Student: The target is a nucleotidyltransferase from Rhizobiaceae: MTLIRLTPEGDDLWPFEMDDRLAAIDGFMYAVGVERYWIAGGYFRDQEAGIPFKDIDVFIPGSDPLPNDGSCIRYDLASAAVATIAGAEVNFIRLFHAHTLETVLKRMDIGICQIGRDRVEGTVVTQAYLDDVTNRTLTLMTRPETEADFDHIKRVKAKFPEHKVVCAFP

The starting binder is a nanobody, numbered sequentially along its chain: ELQLVESGGGLVQAGGSLTVSCAASGRSTSISYLGWSRQAPGKERELVAVINYSSVPKFADTVKGRFTISRDNAKNTLYLQMNSLKPEDTAMYYCYAQDHTQGGKTYWGQGTQVTVSG

The predicted pose of the binder on its target:
Amino acid sequence: MTLIRLTPEGDDLWPFEMDDRLAAIDGFMYAVGVERYWIAGGYFRDQEAGIPFKDIDVFIPGSDPLPNDGSCIRYDLASAAVATIAGAEVNFIRLFHAHTLETVLKRMDIGICQIGRDRVEGTVVTQAYLDDVTNRTLTLMTRPETEADFDHIKRVKAKFPEHKVVCAFP
Amino acid sequence: ELQLVESGGGLVQAGGSLTVSCAASGRSTSISYLGWSRQAPGKERELVAVINYSSVPKFADTVKGRFTISRDNAKNTLYLQMNSLKPEDTAMYYCYAQDHTQGGKTYWGQGTQVTVSG
């Protein structure tokens, strides 16, 4: 899957990269010594749509420690912790099998959620993201199986009520 | 090919207002992110404003609160309304479009000069 840049080619200065919330998260991650992380998903989706975001997801490789000592929540295949940074709720999510921003985005279940920050290229998306915003769809990238899968679809549908649900699978 | 032509530049007094326009032609049915960059002599080009296909604008901090951006879909035209102009806004203003049907390829116009005196 090839990621697509939303920022113009050839610009050395990208003033939209000066997001105070993201800068504060970067400063926090530097202070706690976590070098590999990805910021992706709903925050960027909602900002692009001009609607209120709820929180900011920060994805961390499975071998790295989670920041914020006092709020770690354990799951079988992932760990999460929460913090408030620059007035926003930030979720630190450990993914045991993700290795790149592309793999983080590819794991997202709905095309319109496949958007994130690349430190070199700026805001990047998948083709599935572009198709969803262009065609006013919510493309299910994988077959939903769990209650959490269906709940996530319901929440995204509530934010984009005019988008039609479609499937990328037979 | 998508083609972009800017117009509406000129000389204006500090504190004044000016609207520049960008007419898009060629592939008029494609969904594009549209925006404006500017370049002053001897300075690096900077992105000024962007409007996405949801009509959500973003602005550089240097122009936030003074500039607005809009799109007229019927005329396939992008506008930048510049208010409270300062001499520092003097630059060649370039329209751009990012066409997702071409792998996110960016198209640029030839520019229109805006000069703020005083």
């Amino acid at each position: 899957m090839t990621l697509i840049r939303l920022t113009p080619e050839g610009d050395d200065l990208w003033p939209f990269e000066m997001d105070d919330r993201l800068a504060a998260i970067d400063g926090f991650m530097y202070a706690v010594g976590v070098e590999r992380y990805w910021i992706a998903g709903g925050y960027f989706r909602d900002q692009e749509a001009g609607i209120p975001f709820k929180d900011i997801d920060v994805f961390i490789p499975g071998s790295d420690p989670l920041p914020n000592d006092g709020s770690c929540i354990r799951y079988d295949l992932a760990s999460a912790a929460v913090a408030t940074i620059a007035g926003a709720e930030v979720n630190f999510i450990r993914l045991f099998h993700a290795h790149t921003l592309e793999t983080v985005l590819k794991r997202m279940d709905i095309g319109i959620c496949q958007i994130g920050r690349d430190r070199v290229e700026g805001t990047v998306v998948t083709q599935a993201y572009l198709d969803d915003v262009t065609n006013r769809t919510l493309t299910l990238m994988t077959r939903p199986e769990t209650e959490a899968d269906f709940d996530h679809i319901k929440r995204v549908k509530a934010k984009f009520p005019e988008h039609k649900v479609v499937c990328a699978f037979p | 090919e998508l083609q972009l032509v800017e117009s509406g530049g000129g000389l204006v007094q500090a504190g004044g207002s000016l609207t520049v326009s960008c007419a898009a032609s060629g592939r008029s049915t494609s969904i594009s992110y549209l925006g404006w960059s500017r370049q002053a002599p001897g300075k690096e080009r900077e992105l000024v404003a962007v409007i996405n296909y949801s009509s959500v604008p973003k602005f550089a901090d240097t122009v936030k609160g003074r500039f607005t951006i809009s799109r007229d879909n019927a005329k396939n035209t992008l506008y930048l309304q510049m208010n409270s102009l300062k001499p520092e806004d003097t630059a060649m203003y370039y329209c751009y479009a990012q066409d997702h049907t071409q792998g996110g390829k960016t198209y640029w116009g030839q520019g229109t000069q805006v000069t703020v005196s005083g």

Where do they meet?

Tutor: The site combines target loops near the N terminus, including R5 to P8 and L13 to P15, with helical residues such as E48, L130 and V133. All structures and binding effects here are predictions from modelled interfaces, not measurements.

Student: What does Q to A at position 98, in the binder's CDR3, do?

Tutor: It is predicted to be very harmful. In the starting design, our reference until a mutant beats it, Q98 hydrogen-bonds to the backbone of target R5 and rests against L6. Alanine has no amide and little reach, which may be why the mutant cannot be placed reliably.

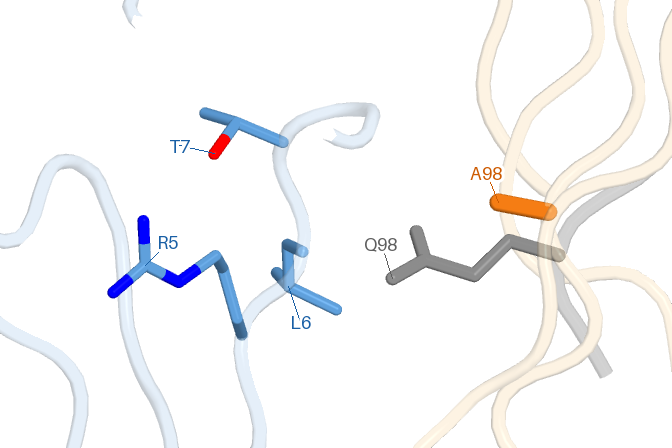
Q to A at position 98, with the old side chain gray, the new one orange, and target R5, L6 and T7 blue. Only one of the repeated predictions is pictured each time, with dashes for its possible hydrogen bonds; the discussion ignores those that don't recur across predictions.

Student: And N to W at position 52, in CDR2?

Tutor: That mutant underperforms badly in silico. N52 hydrogen-bonds to both the backbone and side chain of target E48. With tryptophan the pose is uncertain; its large ring probably cannot reproduce that paired grip.

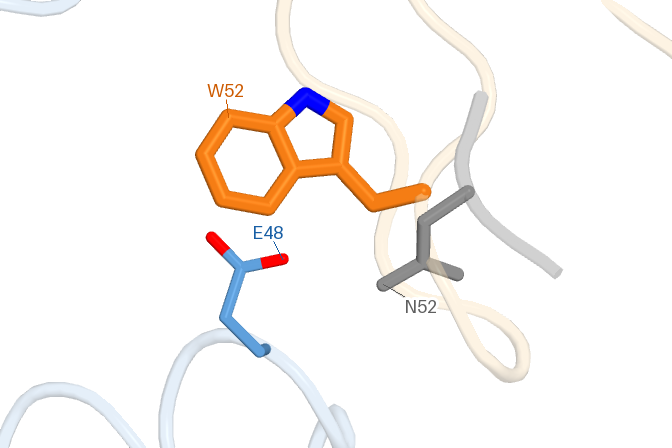
N to W at position 52, laid onto the reference pose beside target E48.

Student: What about Y to F at position 53, next door?

Tutor: It is expected to hurt. Y53 lies against target V133, and the mutant has no dependable pose. Phenylalanine lacks only the hydroxyl, so that group may matter, though the V133 contact doesn't explain why.

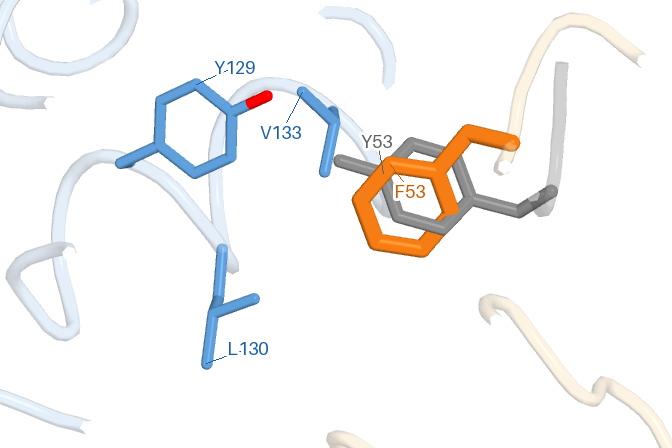
Y to F at position 53, with target Y129, L130 and V133.

Student: And Y to Q at position 53?

Tutor: This is predicted to be strongly deleterious, and again the placement is unclear. Glutamine is polar but gives up the ring that covered target V133, so I infer that the aromatic surface counts too.

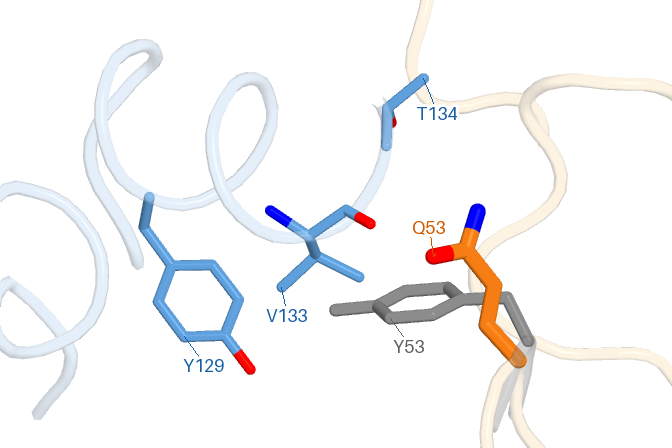
Y to Q at position 53, with target Y129, V133 and T134.

Student: How does Q to Y at position 98 fare?

Tutor: It is predicted to be neutral, so the reference keeps Q98. Tyrosine spreads over target L6, T7 and P8, bonding to the backbone of T7 instead of R5. Elsewhere, binder R45 gains a salt bridge to target D12, while binder I31 leaves target T134. The gains and losses may cancel.

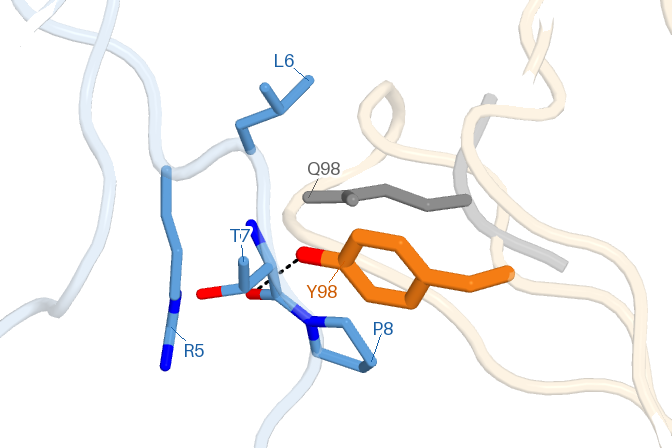
Q to Y at position 98, with target R5, L6, T7 and P8.

Student: What about N to H at position 52?

Tutor: It is expected to hurt a great deal, and no trustworthy pose emerges. Histidine can form hydrogen bonds, but its ring presumably positions them differently from the compact amide that holds target E48.

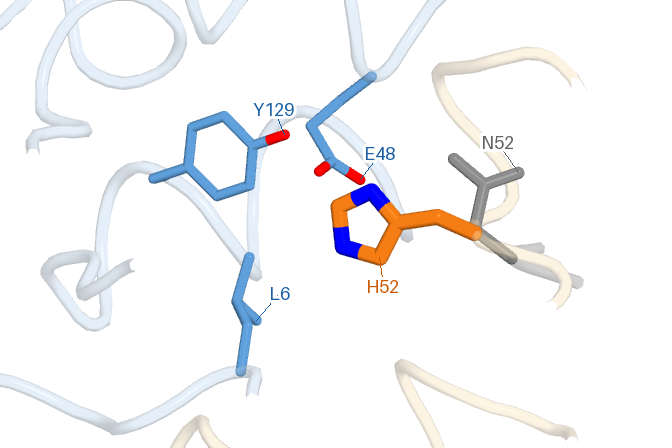
N to H at position 52, laid onto the reference pose near target L6, E48 and Y129.

Student: And H to L at position 100, in CDR3?

Tutor: This mutant outperforms the reference in silico and replaces it. Both side chains touch target L130, but leucine is wholly nonpolar and probably suits that hydrophobic neighbour better. The gain comes despite binder L47 losing contact with target F16.

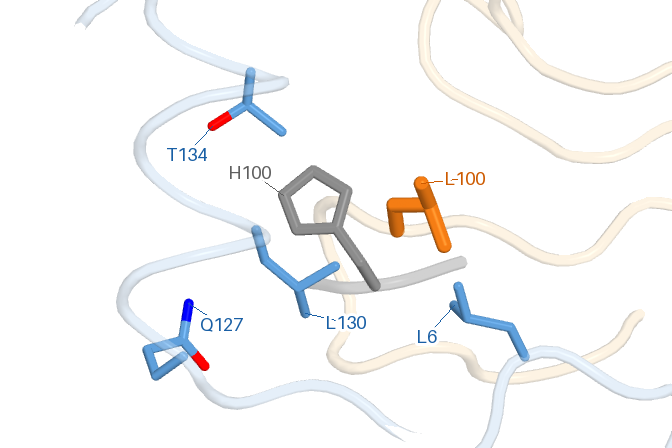
H to L at position 100, with target L6, Q127, L130 and T134.

Student: With L100 in place, what does Y to V at position 33 do?

Tutor: It is predicted to be very harmful. In the reference, this CDR1 tyrosine leans on target L6 and hydrogen-bonds to E48. Valine is short and has no hydroxyl, so it likely cannot bridge them, and the pose becomes uncertain.

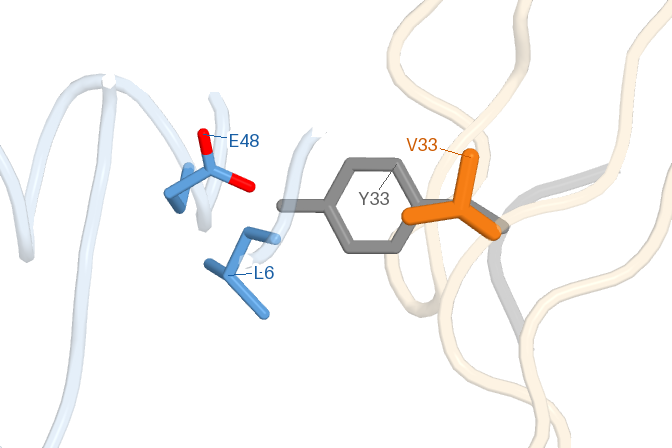
Y to V at position 33, with target L6 and E48.

Student: And N to K at position 52?

Tutor: It underperforms severely in silico, with no reliable placement. A positive charge might seem suited to target E48, but lysine, histidine and tryptophan together suggest that asparagine's size and bonding geometry are what count.

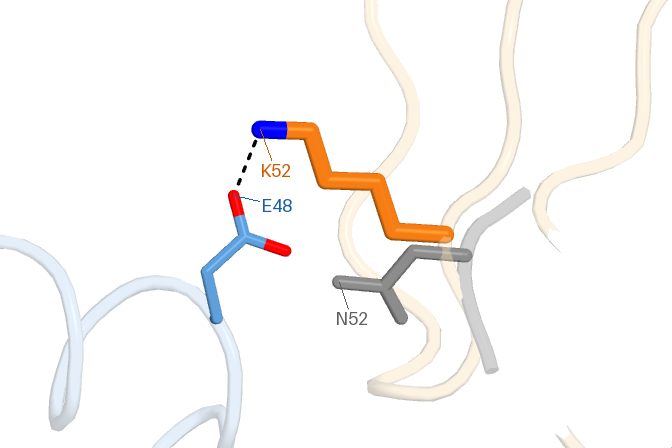
N to K at position 52, with target E48.

Student: What about Q to Y at position 98, now alongside L100?

Tutor: Here it is predicted to be beneficial, and Y98 joins the reference. Glutamine bonded to the backbone of target R5 and T7 and touched L6. Tyrosine keeps the R5 bond and covers L6, T7 and P8. Binder L100 now reaches target L6, binder W108 meets target L13, and binder S37 bonds to the backbone of target D12, while binder L47 and Y96 release target P8. A mutation's effect can evidently depend on its neighbours.

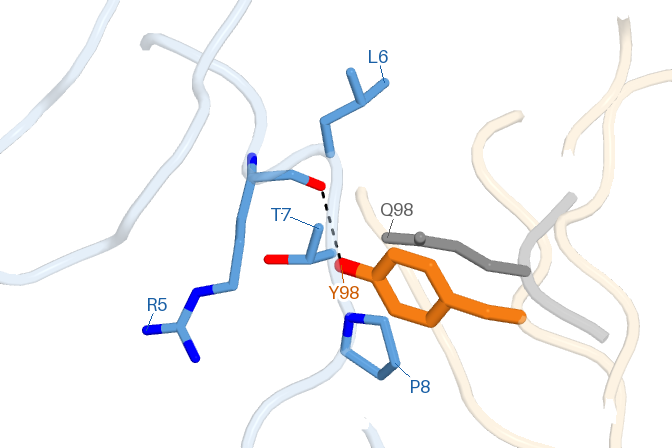
Q to Y at position 98, beside target R5, L6, T7 and P8.

Student: And I to V at position 31, in CDR1?

Tutor: It is predicted to be harmless but no improvement, so I31 stays. Either side chain touches target T134, suggesting that the extra carbon matters little. A new contact between binder A60 and target F16 brings no clear advantage.

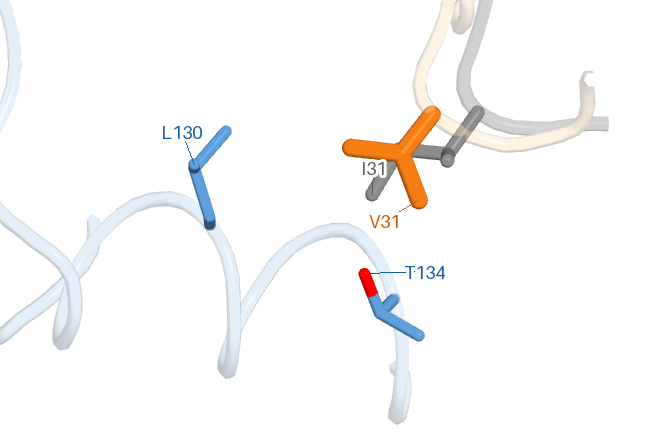
I to V at position 31, with target L130 and T134.

Student: How about S to F at position 54, in CDR2?

Tutor: That is expected to help greatly, and the mutant becomes the reference. Serine bonded to the backbone of target E48 and touched A49. Phenylalanine trades that bond for contact with target E48, A49, V133 and F160, apparently filling a largely hydrophobic hollow. Binder Y53 also gains a hydrogen bond to target E48, binder I31 shifts from target T134 to L130, and binder S37 loses its bond to target D12.

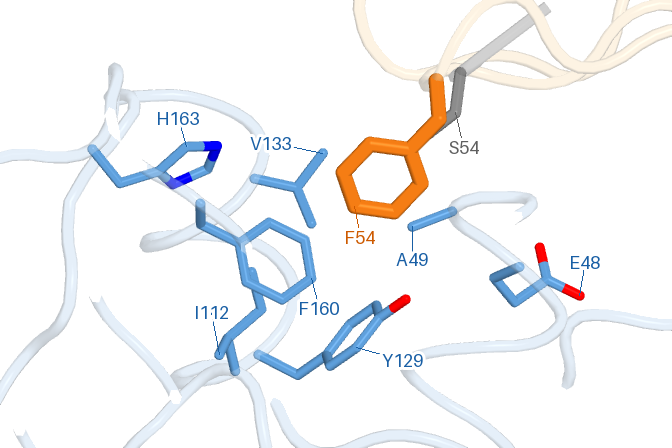
S to F at position 54, with target residues including E48, A49, V133 and F160.

Student: And F to I at position 54?

Tutor: The mutation is predicted to be highly deleterious, leaving the pose unresolved. Isoleucine is hydrophobic too, but its shorter, branched shape probably cannot span target A49, V133 and F160 as the ring does.

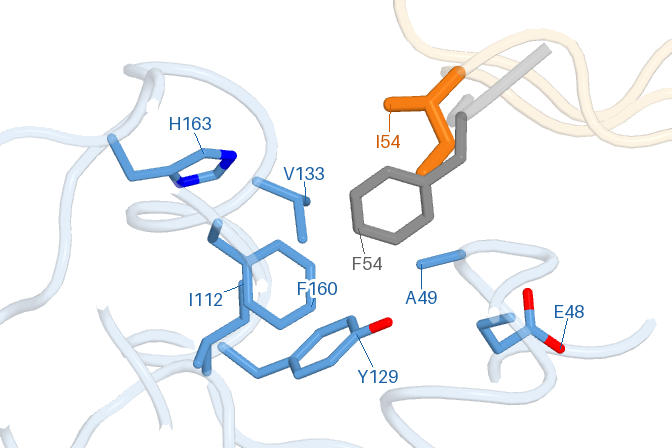
F to I at position 54, with target residues including E48, A49, V133 and F160.

Student: What does Y to I at position 98 do?

Tutor: In silico, it underperforms by a wide margin. Isoleucine touches target P8 and L13, but gives up L6, T7 and the R5 backbone bond. Binder Y33 loses target L6 as well, so the hold on this loop looks thinner.

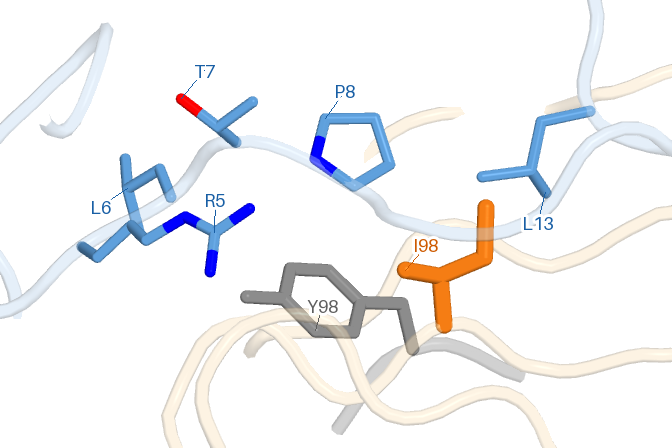
Y to I at position 98, with target R5, L6, T7, P8 and L13.

Student: And Y to L at position 98?

Tutor: It is expected to hurt badly. Of tyrosine's target contacts, leucine retains only L6. Its side chain cannot hydrogen-bond, and nonpolar contact alone seems insufficient.

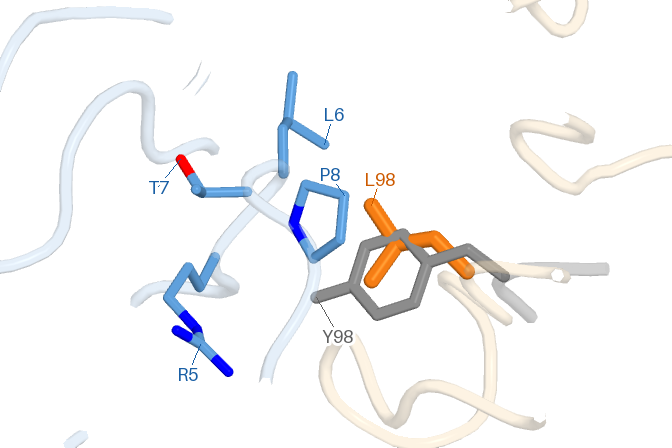
Y to L at position 98, with target R5, L6, T7 and P8.

Student: What about Y to E at position 98?

Tutor: That is predicted to be very harmful. Glutamate keeps target P8 and bonds to the backbone of E9, but loses R5, L6 and T7, while binder L100 leaves target L130. A backbone bond farther along the loop apparently cannot compensate.

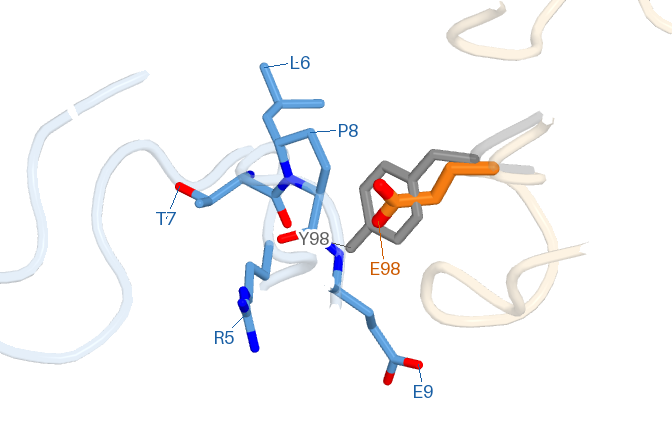
Y to E at position 98, with target R5, L6, T7, P8 and E9.

Student: Which design comes out best overall?

Tutor: The one combining H to L at position 100, Q to Y at position 98 and S to F at position 54. It far outperforms the start in silico, and its interface is modelled with confidence: ELQLVESGGGLVQAGGSLTVSCAASGRSTSISYLGWSRQAPGKERELVAVINYFSVPKFADTVKGRFTISRDNAKNTLYLQMNSLKPEDTAMYYCYAYDLTQGGKTYWGQGTQVTVSG

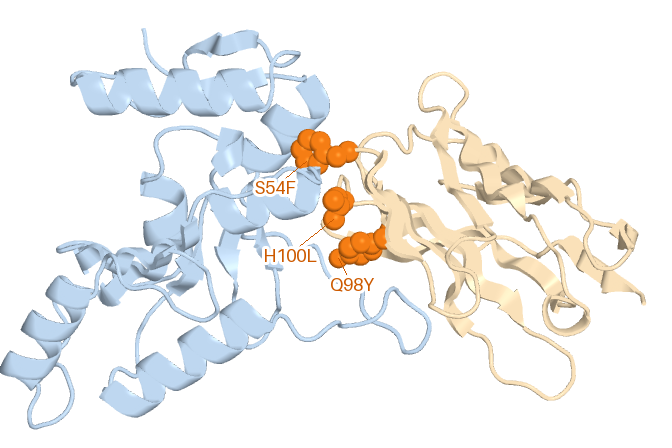
The whole final complex, with the target pale blue, the binder pale orange and side chains that differ from the start as orange spheres.

Student: So what does this target want from a binder?

Tutor: In CDR2, the predictions favor phenylalanine at 54 against target A49, V133 and F160, and asparagine's small amide at 52 for target E48. They favor tyrosines at 33 and 53, which both bond to E48 in the final model while covering target L6 and V133, respectively. In CDR3, they favor nonpolar leucine at 100 against target L6 and L130 and, alongside it, tyrosine at 98, lying along the target's R5 to P8 loop and bonding to its backbone. Position 31 accepts isoleucine or valine. They argue against larger side chains at 52, losing either tyrosine at 33 or 53, isoleucine at 54, and small, aliphatic or acidic residues at 98.